Tuning a nanobody against an ArsR family regulator

The target is an ArsR family transcriptional regulator from Betaproteobacteria. Its binding site spans helices and adjoining loops, with a mixture of hydrophobic, polar and charged residues.

Target sequence: MSTASEAIITAGRRLQILTALSLRPQFRADPRNLRQELEVTGYAMTLTKLAVECAFLADLGLVDAPAEGLIRLTDDGLSVVRGLVKLPGIGTPEPGAL

Starting nanobody, numbered sequentially rather than by an antibody scheme: EVQLVESGGGTVQPGGSLRLSCEVSGTTVSDSVMGWDRQAPGKQRELVATISRDGKAYYADSVKGRFAISRDKDKNTVYLEMNNLKPEDTAVYYCDVIYDDDDDDSRYQSWGQGTQVTVSS

The two are predicted to dock like this:
């Protein structure tokens, strides 16, 4: 698998994390439940990998990811899911309504 | 129940300006994510502007620098100032809101009935 293909897959996973949070009440999820939801939608990963990706997203201000507790989508993260913000290393959502 | 009522649309010449208003009831504009969408004939509805609960605004590339979203908490109203209007801005404009419903712990999105903006010579 090429480096470009790995970057595309990683960018897609990050977008899916944000998308999954956007569909939950109050834009938040327990990490274990989030991991399970991601697995069901085809984005299986360990809790450790999820924590690494959420730390990356938190550095960008797109989620709040405390060491313990719920992961929460910020309004900036919602703007990425809705297609108004494009950032390096994060996939672009399909055109459409939110 | 949440209701949105848009107003301020009309017909203007290219280069003109309009300000759209959206009166909101059933939720508070600062406790919700507010936005403006538009739909031109034969096109998909597209989000053109949004304002987060902390007041940060985002815009579609096609309207950046020309449109400004704002809100007035006292009037519970959201605005879209549209400047330097172009024929491609012709559309029905809808206000939207994303909020949580306490009763079923679900996220909802609602739109108003829309207001027509026409940009033509």
């Amino acid at each position: 698998m090429s480096t470009a293909s790995e970057a595309i897959i990683t960018a897609g996973r990050r977008l899916q994390i944000l998308t999954a949070l956007s569909l939950r009440p109050q834009f938040r999820a327990d990490p274990r439940n989030l991991r399970q939801e991601l697995e069901v939608t085809g984005y299986a990963m360990t809790l450790t990998k999820l924590a690494v990706e959420c730390a990356f997203l938190a550095d960008l201000g797109l989620v709040d990811a405390p060491a313990e507790g719920l992961i929460r989508l910020t309004d900036d993260g919602l703007s990425v899911v809705r297609g108004l913000v494009k950032l390096p290393g994060i996939g672009t959502p399909e055109p459409g309504a939110l | 129940e949440v209701q949105l009522v848009e107003s301020g649309g009309g017909t203007v010449q290219p280069g003109g300006s309009l300000r759209l208003s959206c009166e909101v009831s059933g939720t508070t504009v600062s406790d919700s994510v507010m936005g403006w969408d538009r739909q031109a004939p034969g096109k998909q509805r597209e989000l053109v502007a949004t304002i987060s609960r902390d007041g940060k605004a985002y815009y579609a590339d096609s309207v950046k620098g020309r449109f400004a979203i704002s809100r007035d908490k006292d009037k519970n109203t959201v605005y879209l100032e549209m400047n330097n209007l172009k024929p491609e801005d012709t559309a029905v404009y809808y206000c939207d809101v994303i909020y949580d419903d306490d009763d079923d712990d679900s996220r909802y999105q609602s739109w108003g009935q829309g207001t027509q903006v026409t940009v033509s010579s």

All structures and binding effects here are computed, so however plausible, they remain unmeasured predictions. Each round mutates the parent sequence, the best design so far.

If Arg107→Ile is introduced into CDR3, binding is predicted to stay about the same. Arginine hydrogen-bonds to the backbone of target Ser22 and rests against target Phe27. Isoleucine loses that bond but touches target Gln26 and Phe27, which may compensate. The parent sequence is retained.

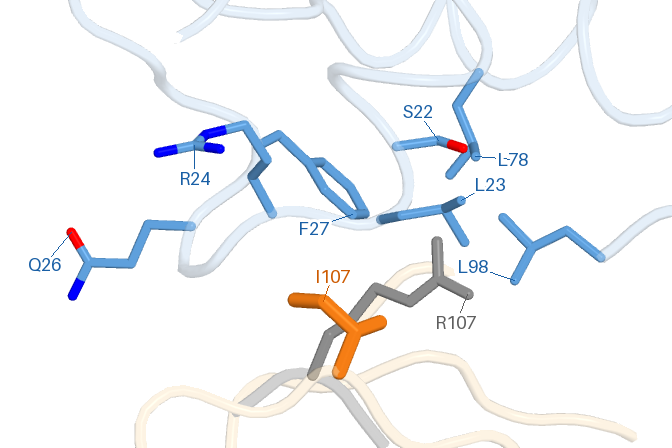
Arg107→Ile near target Ser22, Gln26 and Phe27, with the old side chain gray, the new one orange and target residues blue. In every panel, a dashed line is a polar contact in that particular model; the text counts only contacts that most of the models share.

As long as Ile98→Glu is included, the binder is expected to underperform the parent sequence. This CDR3 isoleucine lies against target Phe27 and Arg82. The mutant cannot be placed reliably and is dropped; a carboxylate probably replaces that hydrophobic contact poorly, even near an arginine.

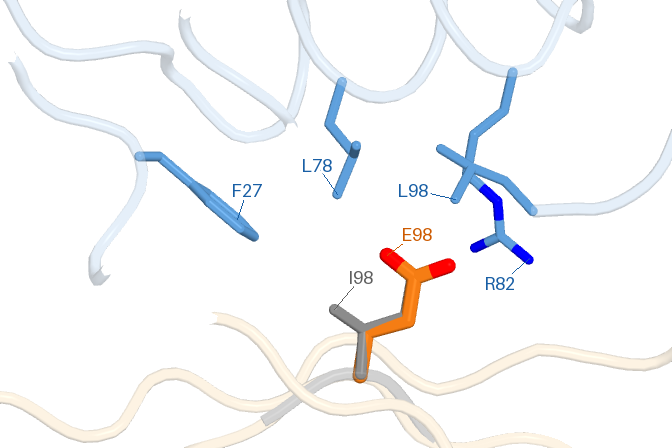
Ile98→Glu laid onto the parent's pose, near target Phe27 and Arg82.

In the event of Tyr58→Phe/Asp100→Gln, predicted affinity decreases. In the parent, CDR2 Tyr58 hydrogen-bonds to target Asp76, and CDR3 Asp100 to the backbone of target Gln26. Phenylalanine lacks the hydroxyl, and glutamine is longer and neutral. With no dependable model of this discarded pair, either could be responsible.

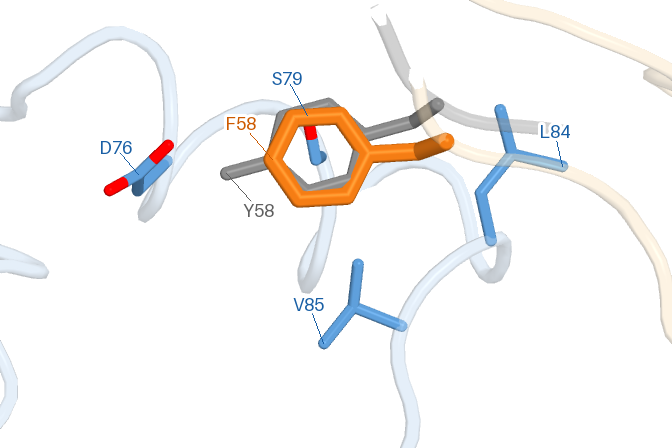
Tyr58→Phe near target Asp76, Ser79, Leu84 and Val85.

The Thr50→Phe/Arg107→Ala form is modelled to grip the target far more tightly. In CDR2, threonine touches only target Leu84, whereas phenylalanine also reaches Leu78 and Ser79. Alanine trades arginine's contacts for packing and a backbone-to-backbone hydrogen bond with target Leu23, while binder Arg53 loses its salt bridge to target Asp75. The ring may fill a hydrophobic patch as the small alanine lets CDR3 approach, but their contributions cannot be separated. Both enter the parent sequence.

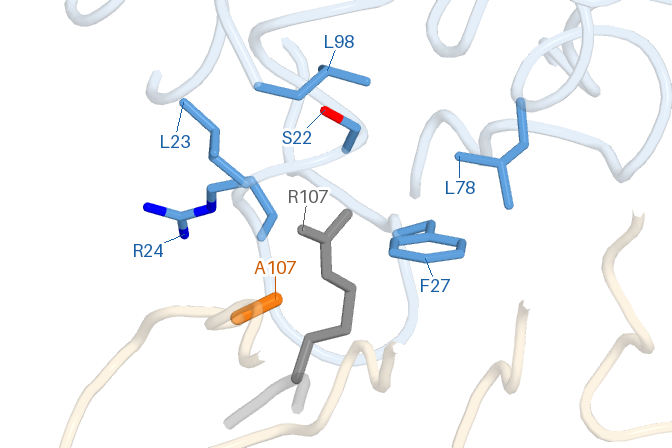
Arg107→Ala near target Ser22, Leu23 and Phe27.

Introduced into this binder, Phe50→Leu/Tyr58→Val is a large setback for predicted binding. It removes two CDR2 rings, one covering the target's Leu78 and Leu84, the other now hydrogen-bonded to target Asp75. Smaller side chains may leave gaps, although no reliable pose confirms this. Both rings stay.

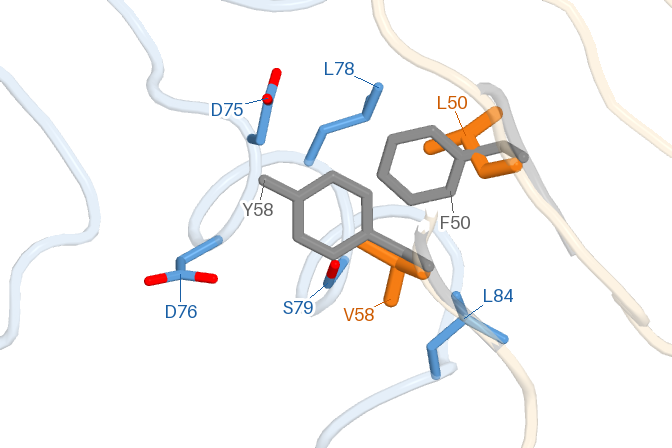
Phe50→Leu/Tyr58→Val laid onto the parent's pose, near target Asp75, Leu78 and Leu84.

With Arg53→Lys/Ser106→Tyr applied, computed binding is greatly reduced. In CDR2, arginine touches target Gln26, whereas lysine finds no lasting partner. CDR3 position 106 only grazes target Leu23 and Pro25 either way, and binder Trp111 loses contact with target Leu98. These modest changes hardly explain the drop, and neither mutation is kept.

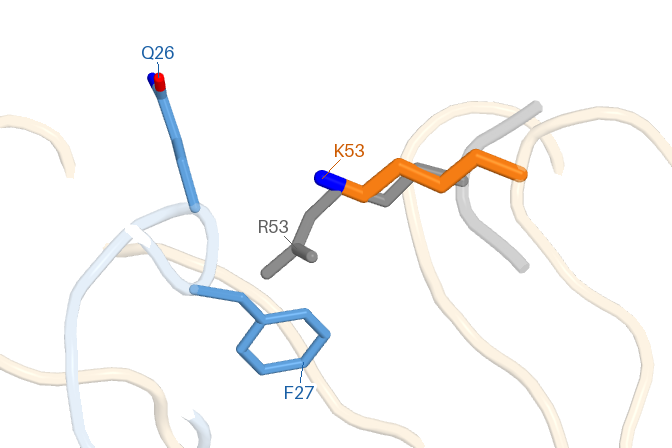
Arg53→Lys near target Gln26 and Phe27.

If Phe50→His is introduced, binding is predicted to weaken sharply. Histidine keeps phenylalanine's partners and adds hydrogen bonds to target Ser79 and Arg82, while binder Asp100 loses one to target Gln26. Burying a polar ring beside two leucines may cost more than the new bonds repay. Phenylalanine remains.

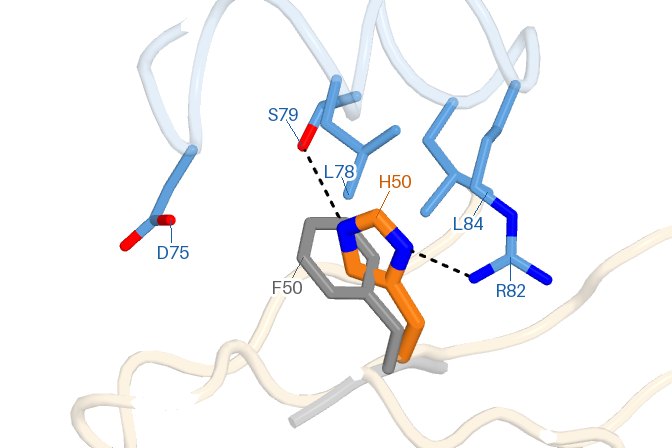
Phe50→His near target Leu78, Ser79, Arg82 and Leu84.

As long as Asp102→Pro/Ser106→Lys is included, the binder is expected to outbind the parent sequence. The contacts do not show why: position 102 has no steady partner, and 106 still only brushes target Leu23 and Pro25. Proline might stiffen CDR3, or reducing this loop's negative charge might help. Both mutations are carried forward.

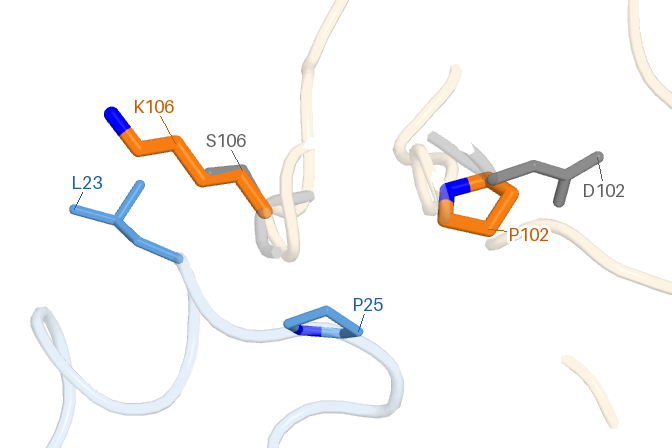
Asp102→Pro/Ser106→Lys with target Leu23 and Pro25.

In the event of Asp100→Tyr, predicted affinity falls steeply. Aspartate sits against target Pro25 and hydrogen-bonds to both the backbone and side chain of target Gln26. The mutant yields no trustworthy pose, but a bulky ring probably cannot reproduce this compact polar fit. Aspartate is kept.

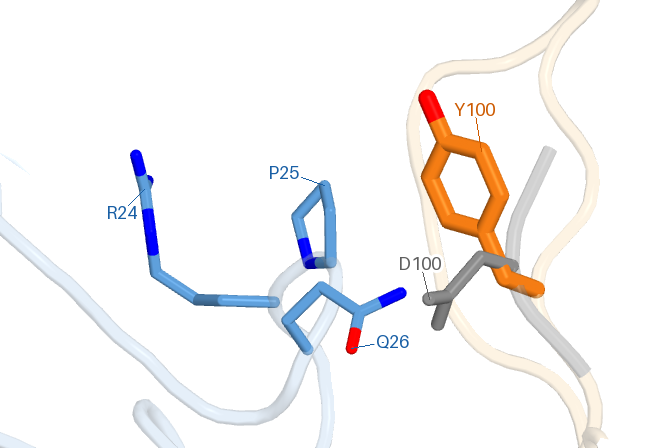
Asp100→Tyr near target Arg24, Pro25 and Gln26.

The Ala57→Thr form is modelled to grip about as tightly as its parent. Neither side chain at this CDR2 position steadily contacts the target, which probably explains the tolerance. The mutation is not adopted.

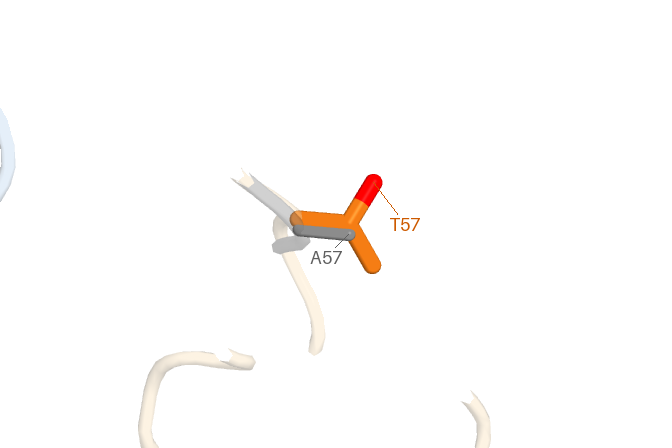
Ala57→Thr, with no target residue close enough to draw.

Introduced into this binder, Phe50→Thr/Ala107→Arg is a major setback for computed binding. Position 50 again touches only target Leu84, and position 107 returns from target Leu23 to Ser22 and Phe27. A salt bridge from binder Lys56 to target Asp76 apparently cannot compensate. This reversal supports the earlier pair, which stays, without separating its members.

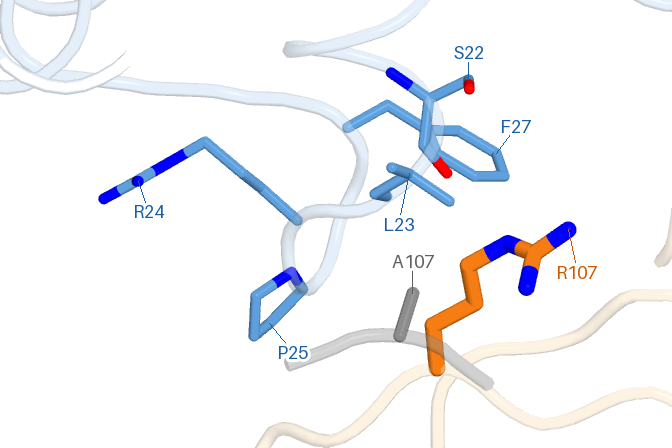
Ala107→Arg near target Ser22, Leu23 and Phe27.

With Arg53→Tyr applied, predicted binding is much reduced. Arginine only skims target Gln26 and Phe27 in this parent, whereas tyrosine settles against Phe27, so contacts do not explain the loss. Charge may matter, but the earlier pair containing lysine preserves it and also fares badly. Arginine is retained.

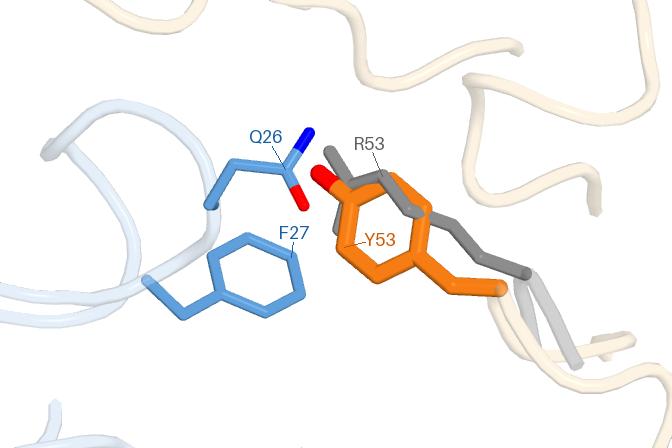
Arg53→Tyr near target Gln26 and Phe27.

If Asp54→Ser is introduced, binding is predicted to improve. This CDR2 aspartate places a negative charge beside target Asp75; serine removes the likely repulsion and hydrogen-bonds to that same residue. Binder Lys56 gains a salt bridge to target Asp76, although binder Asp37 loses one to target Arg82. Serine joins the parent sequence.

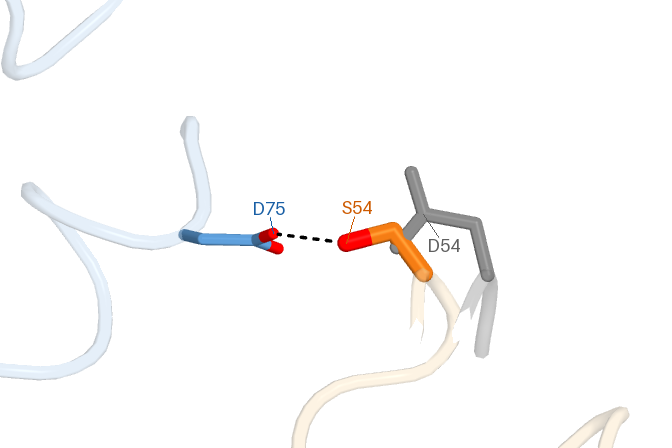
Asp54→Ser beside target Asp75.

As long as Tyr59→Phe is the only mutation, the binder is expected to track the parent sequence closely. Either ring at this CDR2 position makes only glancing contact with target Leu84, suggesting that the hydroxyl contributes little. The parent is unchanged.

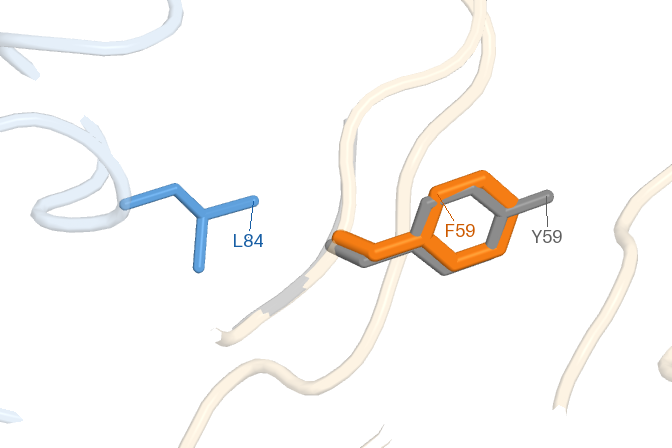
Tyr59→Phe near target Leu84.

In the event of Ser52→Asp, computed affinity drops sharply. This CDR2 serine touches and hydrogen-bonds to target Asp75. No reliable pose emerges, but aspartate would replace a hydrogen-bond donor with a like charge, probably causing repulsion. Serine stays.

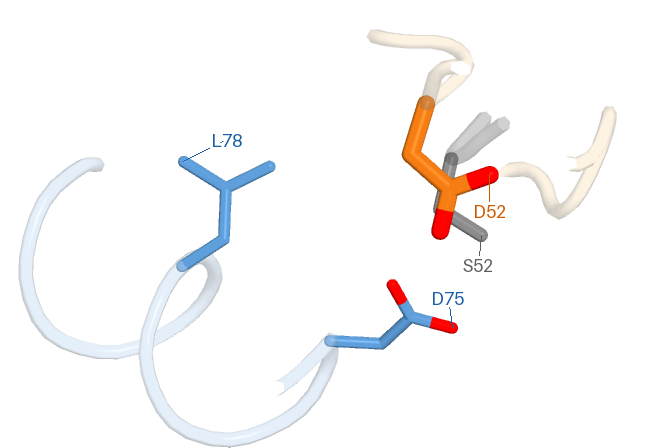
Ser52→Asp near target Asp75 and Leu78.

The Phe50→Asp/Tyr59→Phe form is modelled to grip far less tightly. Aspartate forms a salt bridge with target Arg82 and still touches Leu84, but loses the target's Leu78 and Ser79. Position 59 remains peripheral, and its mutation is neutral alone, so losing the ring at 50 is the likely cause. The pair is discarded.

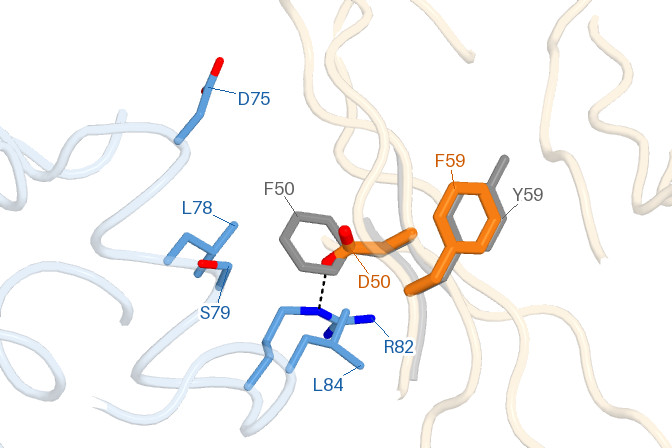
Phe50→Asp/Tyr59→Phe near target Leu78, Ser79, Arg82 and Leu84.

The best design carries Thr50→Phe/Asp54→Ser/Asp102→Pro/Ser106→Lys/Arg107→Ala. It is predicted to bind far better than the starting nanobody, with a confidently modelled interface.

Final sequence: EVQLVESGGGTVQPGGSLRLSCEVSGTTVSDSVMGWDRQAPGKQRELVAFISRSGKAYYADSVKGRFAISRDKDKNTVYLEMNNLKPEDTAVYYCDVIYDDPDDDKAYQSWGQGTQVTVSS

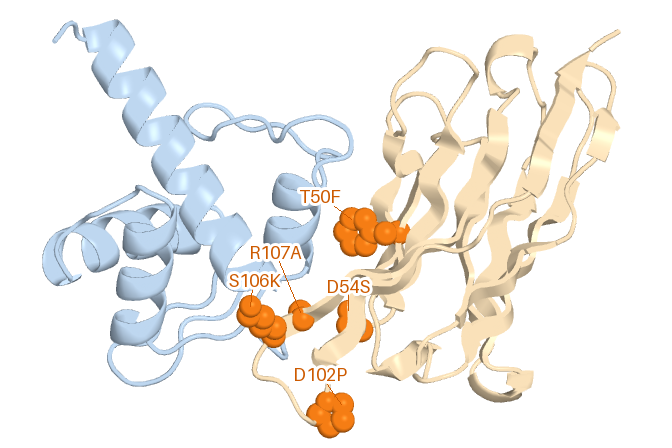
The final complex, with the target pale blue, the binder pale orange and side chains that differ from the start as orange spheres.

Against this target, the predictions favor a hydrophobic center, with binder Phe50 over target Leu78 and Leu84, and binder Ile98 against target Phe27 and Arg82. The target's acidic Asp75 and Asp76 suit hydrogen-bond donors and positive charge, supplied by binder Ser52, Ser54, Tyr58 and Lys56. Along target Leu23 to Phe27, the models favor binder Asp100 for compact hydrogen bonding, a small Ala107 (tested only alongside Phe50), and Arg53 for reasons that remain unclear. Binder Pro102 and Lys106 help as a pair despite little contact.

The predictions argue against acidic side chains facing target Asp75, polar replacements in the hydrophobic center, and tyrosine at binder positions 53 or 100. At position 50, neither extra hydrogen bonds nor a salt bridge appears to make up for a nonpolar ring.